A binder for this site on a DUF2147 domain-containing protein, from an unclassified Limnohabitans, faced two kinds of chemistry side by side. The strands and loops offered oily and aromatic groups, which favor burial, and lysines, which need water or a polar partner.

Target sequence: MLSWRAFFVASVMSGAVLAAHAQMTPVGLWRTIDDDTGEARAEIDIVERQGVLFGRVAKSLDPDPKAVKTCDDCKDDRKGQAIVGMEIIRGVRYEPDDKRWGGGGKILDPENGKEYTVRMVPLDGGKRLQLRGYIGPFYRTQIWQRIQ

Starting binder, a 93-residue helical miniprotein: SVEEKIKNVHKLFKAFLKYAKLVKNEKDPKKKKEYVEKLKELYEKLAEAIEDLADYDLDDYFDEFKKYFSELKDGDEIMKEGKKLIEEYEKEQ

Computed backbone of the complex, before any changes:
Amino acid sequence: MLSWRAFFVASVMSGAVLAAHAQMTPVGLWRTIDDDTGEARAEIDIVERQGVLFGRVAKSLDPDPKAVKTCDDCKDDRKGQAIVGMEIIRGVRYEPDDKRWGGGGKILDPENGKEYTVRMVPLDGGKRLQLRGYIGPFYRTQIWQRIQ
Amino acid sequence: SVEEKIKNVHKLFKAFLKYAKLVKNEKDPKKKKEYVEKLKELYEKLAEAIEDLADYDLDDYFDEFKKYFSELKDGDEIMKEGKKLIEEYEKEQ
Repeated sequence: MLSWRAFFVASVMSGAVLAAHAQMTPVGLWRTIDDDTGEARAEIDIVERQGVLFGRVAKSLDPDPKAVKTCDDCKDDRKGQAIVGMEIIRGVRYEPDDKRWGGGGKILDPENGKEYTVRMVPLDGGKRLQLRGYIGPFYRTQIWQRIQ
Repeated sequence: SVEEKIKNVHKLFKAFLKYAKLVKNEKDPKKKKEYVEKLKELYEKLAEAIEDLADYDLDDYFDEFKKYFSELKDGDEIMKEGKKLIEEYEKEQ
């Protein structure tokens, strides 16, 4: 019965660990920035299910009302489906030896239907996300901005 | 075949490296212009050839990538450096 303060400290430590983990994680809502144009393209909602990360297009930020809205070139269950609401990031797992998220996870570009192996590293205390899509030894890098 | 596509990417990448070095080291304006034009052509062909590979599940071709690219760990950085050389040349003209 002695440790009112020990109970309170334990709760605070648990909260701090969860808060720090949430910040330094790809989980959250992100604004994508096109690496060629610097323009915002979409909002992506990344969630965790049973230790695996999945990302869904929450919103399109493309101002063109005639922009592509379906993934006509997708090769799986996503073929012909609406891009808003689509799960474009799948199977991403934490790699503790490399301190990054990847683990064979894939990212889909719904405009061309192509998938890339993806790796993610939270930056700036989790305010930004370095996202790299790979084809063999080649990769493209985007820096996404956390919204939530 | 996917093997031939990987081999072609490797061939284009080696040519790209060669011309990037030529551009970096060339002082004669006529020769440098020729090398920059070739480097631009190689950049576009290489980027297209790399993106074409995204149509395939490359996990099945890991050994083929290792065969041609085992010594390369930052191919994207090399391509960006070559593109930067092109852009710097064009700004000076």

All structures and binding effects described here were computed, and none was measured. In each round, a script made substitutions in the incumbent, the best binder so far, and the two were compared. The starting design had no reliably modelled position on the target.

## Round 1: helix 2

A47K+E51D+D55E added a positive charge, shortened one acid and lengthened another. The old residues had no known partners. The combination was predicted to be harmful, and the starting design stayed. The variant could not be placed reliably either, so contacts offered no explanation.

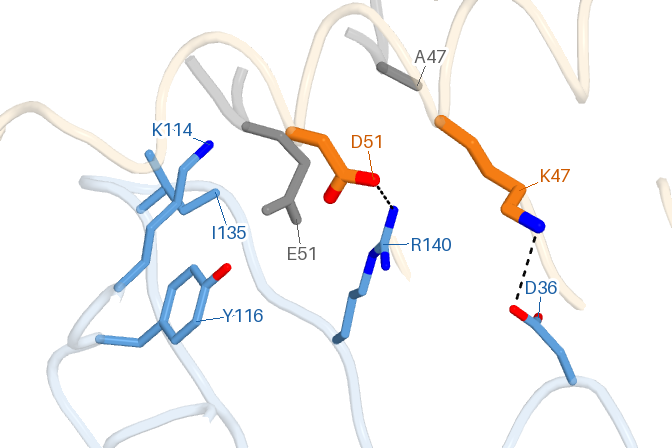
Binder substitutions E51D and A47K near target K114, Y116 and I135, with old side chains gray, new ones orange and target residues blue. Only one of the repeated predictions is pictured each time, with dashes for its possible hydrogen bonds; the text goes by what most predictions agree on, which may be fewer bonds.

## Round 2: helices 2 and 4

E51S+D76N+G82P removed two acids and replaced a flexible glycine with proline, again without known contacts. Predicted to be very helpful, this set became the incumbent. A defined complex emerged, with a backbone hydrogen bond linking binder S51 to target K114. Binder N76 grazed target P137, F138 and Y139, while P82 made no lasting contact. Shedding charge near oily groups may have eased their burial, but the credit could not be divided.

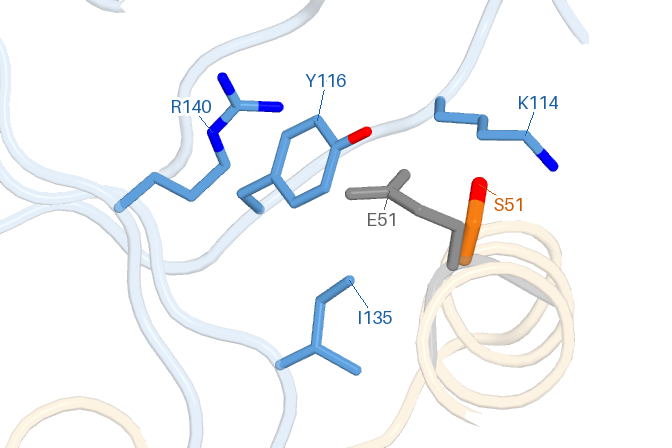
Binder E51S with target K114, Y116, I135 and R140.

## Round 3: helices 1 and 3

V9P+F13L+F69V altered binder residues that all rested against target F138, with F69 also covering P137. The prediction was strongly harmful, and the incumbent stayed. No dependable complex remained. Proline probably disturbed helix 1, while the smaller replacements for phenylalanine offered less surface to the target's ring.

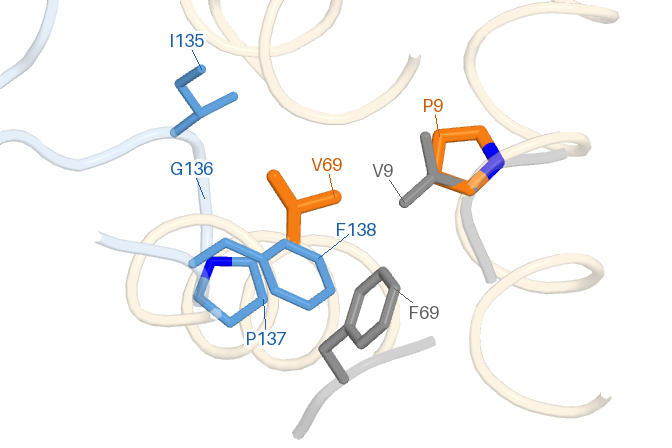
Binder F69V and V9P, laid onto the earlier pose, with target I135, G136, P137 and F138.

## Round 4: helix 3 and the following loop

F69W+D74F enlarged the binder's ring on target P137 and F138 and replaced an aspartate that brushed P137 and Y139. This pair was predicted to be very harmful and was dropped. The binder's placement became uncertain. Tryptophan may have been too bulky, or the loop may have needed its polar residue.

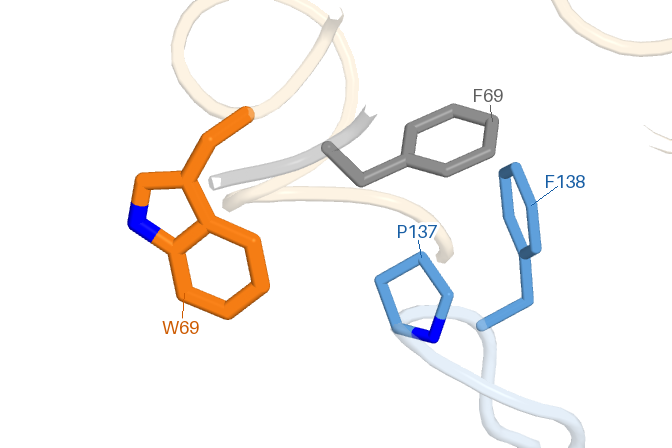
Binder F69W with target P137 and F138.

## Round 5: helices 3 and 4

In L58F+N76W+E77V, the old leucine lay against target I135, the asparagine skimmed P137 to Y139, and the glutamate just reached Y139. A strongly harmful prediction ruled the set out. No reliable pose survived, suggesting that extra hydrophobic bulk was of little use without room to receive it.

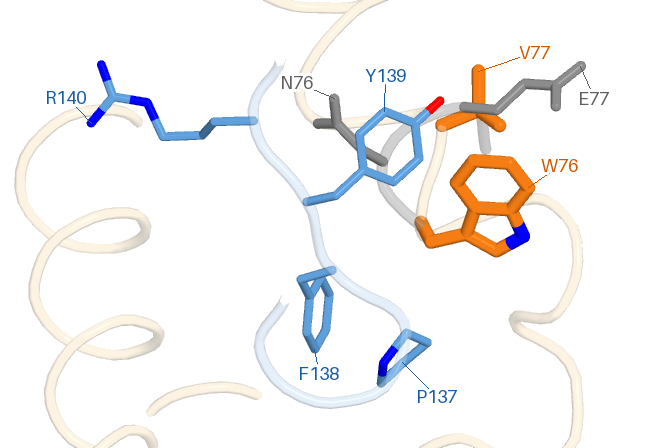
Binder N76W and E77V with target P137, F138, Y139 and R140.

## Round 6: positions 51 and 76

S51E+N76D restored the original acids where serine had a backbone bond to target K114 and asparagine lightly met P137 to Y139. Predicted to be harmful, the reversal was rejected. Binder E51 kept that bond and added one to target Y116, and D76 leaned on Y139. However, binder D59 lost its salt bridge to target K106, and binder L72 left P137, losses that perhaps outweighed the gains. This variant differed from the start only by G82P yet had a defined pose, suggesting that the proline helped indirectly.

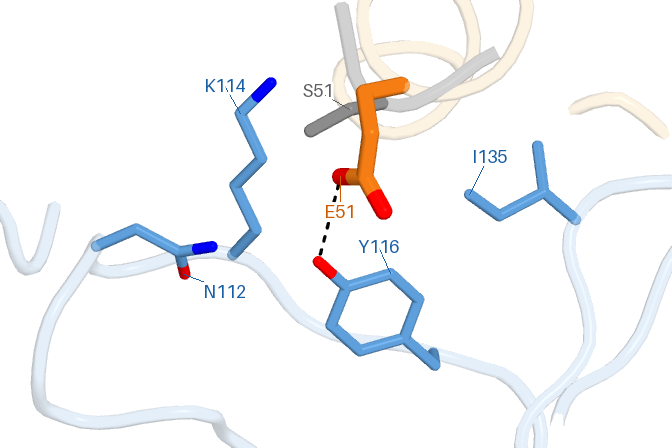
Binder S51E with target N112, K114, Y116 and I135.

## Round 7: positions 54 and 75

A54V+G75F enlarged an alanine nestled against target K114, Y116 and I135 and a glycine that grazed P137. The pair was predicted to be harmless, but without a gain the incumbent stayed. Binder V54 kept the same neighbors. The pose shifted, with F75 touching target R140 and bonding backbone to backbone with Y139. Binder L72 and K73 also gained contacts along target P137 to Y139, but the bridge from binder D59 to target K106 broke, possibly cancelling the benefit.

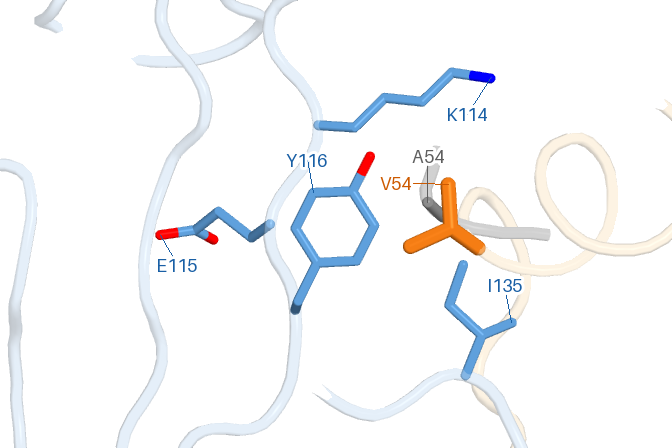
Binder A54V with target K114, E115, Y116 and I135.

## Round 8: positions 74 and 77

D74M+E77S removed acids that lightly touched target Y139 and, for D74, P137. The modelled effect was harmful, so neither was kept. Binder M74 settled against target P137 as binder L72 lost its hold there, and S77 still only skimmed Y139. Methionine may simply have displaced an existing contact.

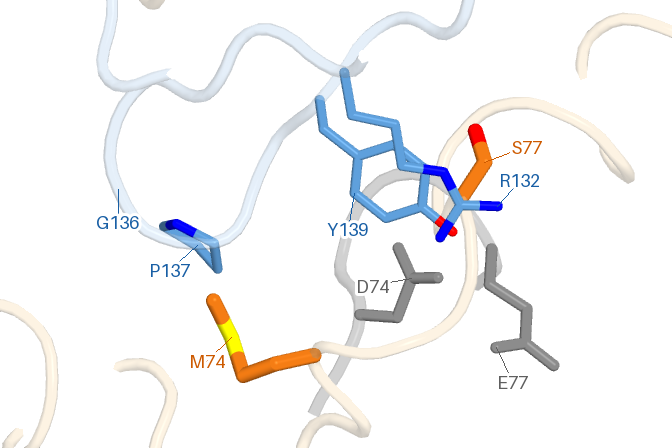
Binder D74M and E77S with target R132, G136, P137 and Y139.

## Round 9: positions 52, 55 and 69

D52N+D55N+F69L neutralized two binder acids and removed the ring on target P137 and F138. D52 had grazed target K114, while D55 formed salt bridges with K75 and K114. The set was predicted to be severely harmful and was discarded. The model no longer settled on a complex. Asparagine cannot supply aspartate's charge, nor leucine a flat aromatic face, and either loss could have mattered.

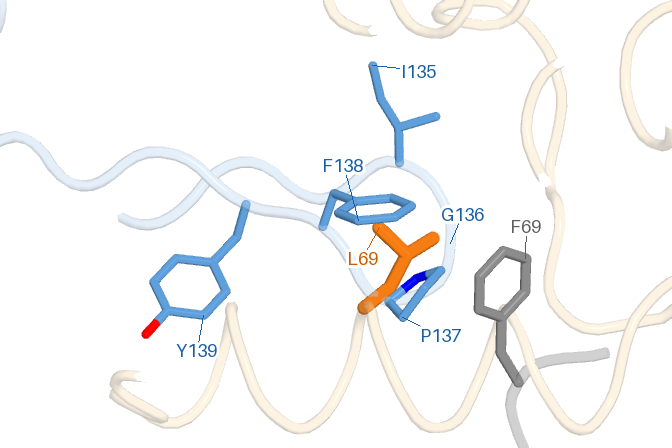
Binder F69L, laid onto the earlier pose, with target I135 through Y139.

## Round 10: positions 47 and 78

A47K+I78E charged two binder positions that had no persistent target contact. This change was predicted to be helpful and produced a new incumbent. Neither new side chain engaged the target, but binder D57 gained a salt bridge to target K106. The effect was presumably indirect. A47K had also been in the harmful set of round 1, a warning against judging a substitution by its companions.

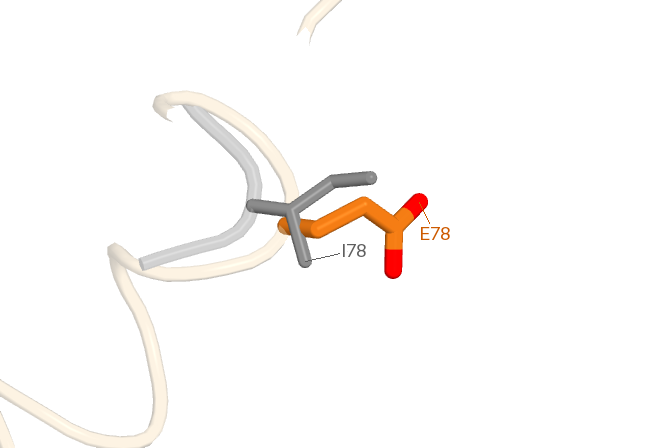
Binder I78E, with no target residue close enough to be drawn.

## Round 11: positions 54, 57 and 66

A54K+D57E+K66D began with an alanine that fitted against target K114, Y116 and I135 and shared a backbone hydrogen bond with E115. Binder D57 paired with target K106, while K66 had no regular partner. The outcome was predicted to be very harmful, leaving the incumbent in place. With no credible pose, one plausible cause was a long, positive side chain forced into a snug spot beside a target lysine.

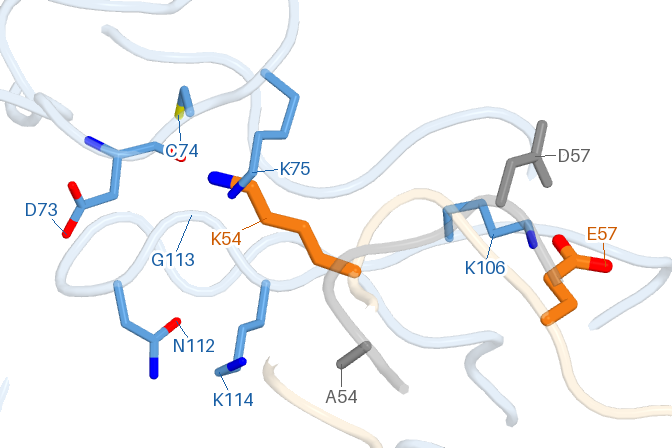
Binder D57E and A54K, laid onto the earlier pose, with target K75, K106 and K114.

## Round 12: positions 54 and 65

A54V+F65Y enlarged that same alanine and added a hydroxyl to the binder ring lying on target G136. Predicted to be strongly harmful, the pair was set aside. V54 kept its packing but lacked the backbone bond to target E115, and Y65 reached P137 as well as G136. Binder L53 lost target I135, and binder D59 lost K106. Valine's tolerance in round 7 cast suspicion on the tyrosine, although the background and partner substitution differed.

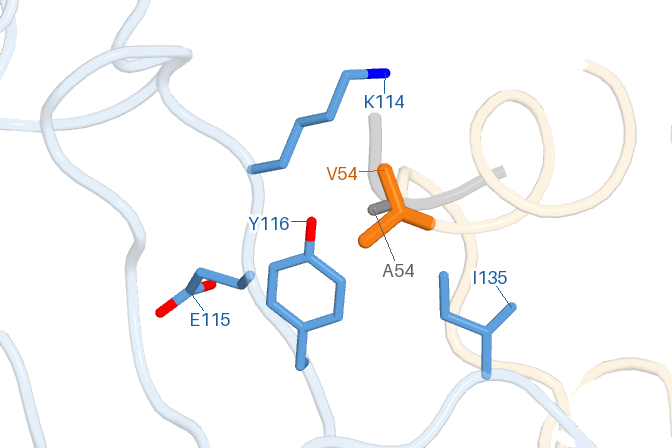
Binder A54V beside target K114, E115, Y116 and I135.

## Round 13: positions 50, 59 and 76

I50E+D59G+N76E changed an isoleucine against target I135 and F138, an aspartate paired with K106, and an asparagine that now lay on Y139 and hydrogen-bonded to its backbone. The computed effect was very harmful, and the incumbent stood. In a different pose, binder E76 formed salt bridges with target R100, R119 and R132 and a hydrogen bond with Y134. Binder E50 retained only target F138, and G59 merely brushed Y116. The new bridges apparently could not replace the original anchors.

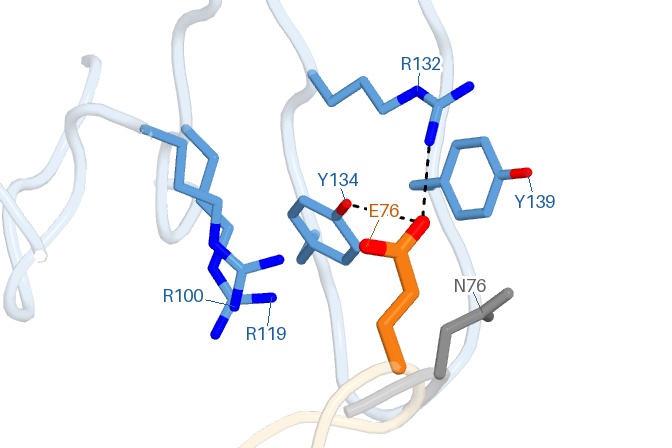
Binder N76E with target R100, R119, R132, Y134 and Y139, the old binder laid onto the new pose.

## Round 14: positions 50, 65 and 69

I50Y+F65S+F69I reshaped the binder's cover over target I135 and F138 (I50), G136 (F65), and P137 and F138 (F69). It was predicted to be highly harmful and went no further. The binder could not be positioned with confidence. Adding a ring in one place while removing the others probably spoiled the fit.

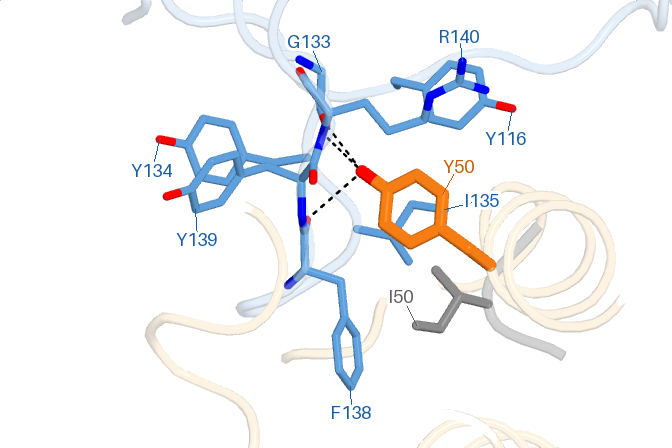
Binder I50Y with target Y116, I135 and F138.

## Round 15: positions 69 and 75

F69Y+G75V added a hydroxyl to the ring on target P137 and F138 and replaced a glycine bonded backbone to backbone with P137. A very harmful prediction kept the incumbent unchanged. Y69 lost steady contact, while V75 lay against P137 and F138 and binder N76 bonded to the P137 backbone. Binder L53 left target I135, and binder D57 and D59 both released K106. Burying a hydroxyl may have been costly, though valine could also have unseated the binder.

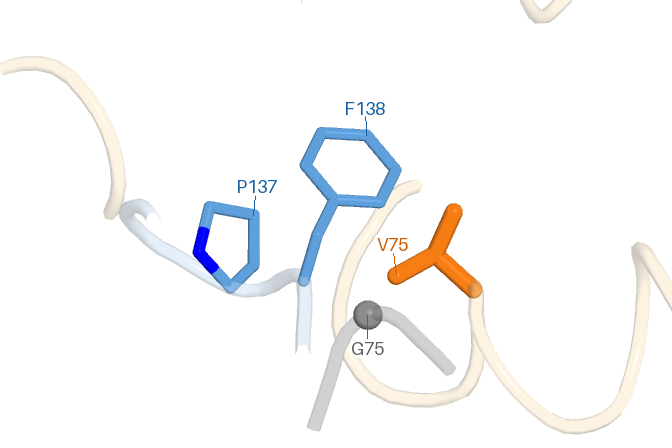
Binder G75V with target P137 and F138.

## Round 16: positions 9 and 62

V9L+F62H lengthened a valine touching target F138 and replaced a phenylalanine without a lasting target contact. The pair was predicted to be helpful and became the incumbent. L9 still met F138, and H62 remained unengaged. Leucine may have fitted better, and it favors helices more than valine does, but histidine's share was unknown.

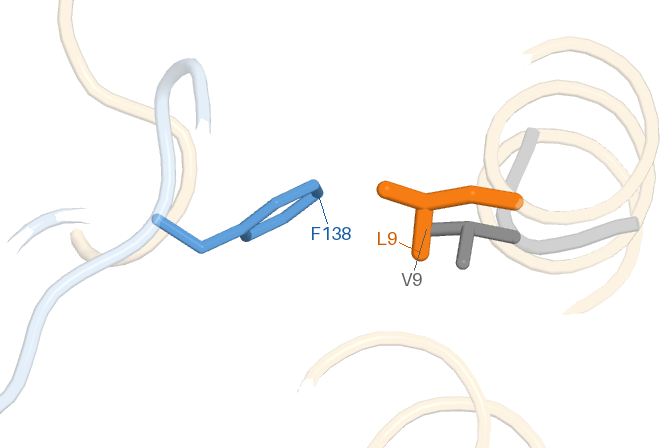
Binder V9L with target F138.

## Round 17: positions 57 and 69

D57S+F69K removed an acid paired with target K106 and put a charge in place of the ring on P137 and F138. These substitutions were predicted to be very harmful and were not retained. Neither new residue held on to the target. Binder F65 gained target P137 and binder N76 gained F138, apparently too little to compensate.

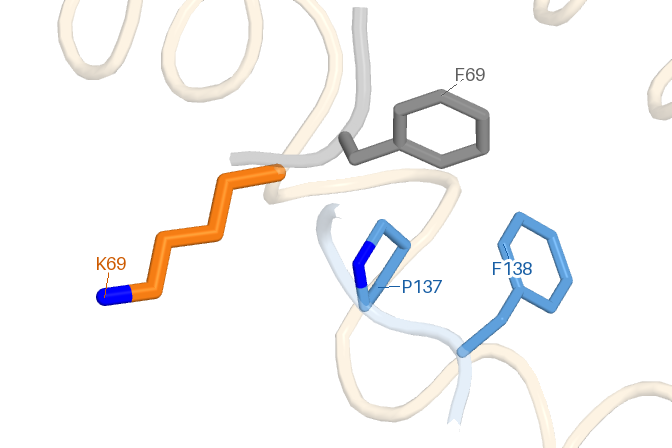
Binder F69K with target P137 and F138.

## Round 18: positions 50, 65 and 76

I50F+F65N+N76V replaced the binder's isoleucine on target I135 and F138, its ring on G136, and its asparagine bonded to Y139. The prediction was again strongly harmful, and the incumbent stayed. No trustworthy pose remained. Crowding at 50, lost packing at 65 and a missing hydrogen bond at 76 were all possible causes.

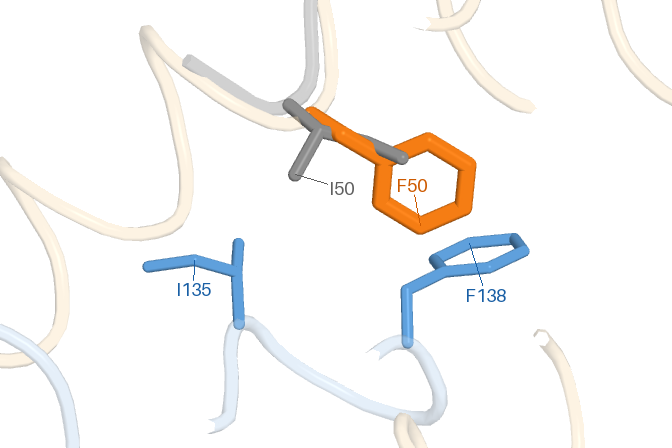
Binder I50F, laid onto the earlier pose, with target I135 and F138.

## What the target favored

The best design came from round 16 and carried V9L+A47K+E51S+F62H+D76N+I78E+G82P. It was predicted to bind far better than the start, with a confidently modelled interface.

Final sequence: SVEEKIKNLHKLFKAFLKYAKLVKNEKDPKKKKEYVEKLKELYEKLKEAISDLADYDLDDYHDEFKKYFSELKDGNEEMKEPKKLIEEYEKEQ

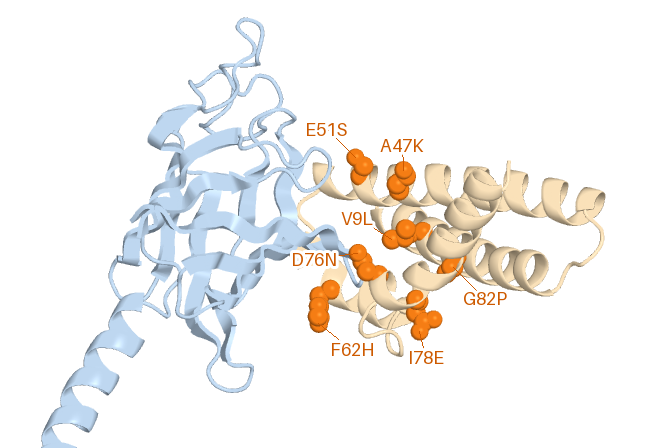
The final complex, with the target pale blue, the binder pale orange and side chains differing from the start as orange spheres.

The predictions favored a fitted hydrophobic cover over target I135 to F138. Binder L9, F13, I50, F69 and M79 surrounded target F138, and binder I50, L53, A54 and L58 met I135. Binder F65 covered target G136, while F69 and L72 covered P137. Every variant replacing I50, F65 or F69 fared much worse, although always with accompanying substitutions.

Around that cover, the models favored acids facing lysines: binder D55 with target K75 and K114, and binder D57 and D59 with K106. Small residues suited binder positions 51, 54 and 75, which made backbone-mediated hydrogen bonds with target K114, E115 and P137, respectively. Polar binder D74 and N76 hydrogen-bonded to target Y139.

The predictions argued against charges or hydroxyls in the hydrophobic cover, resizing its phenylalanines, and trading the lysine salt bridges for new contacts elsewhere.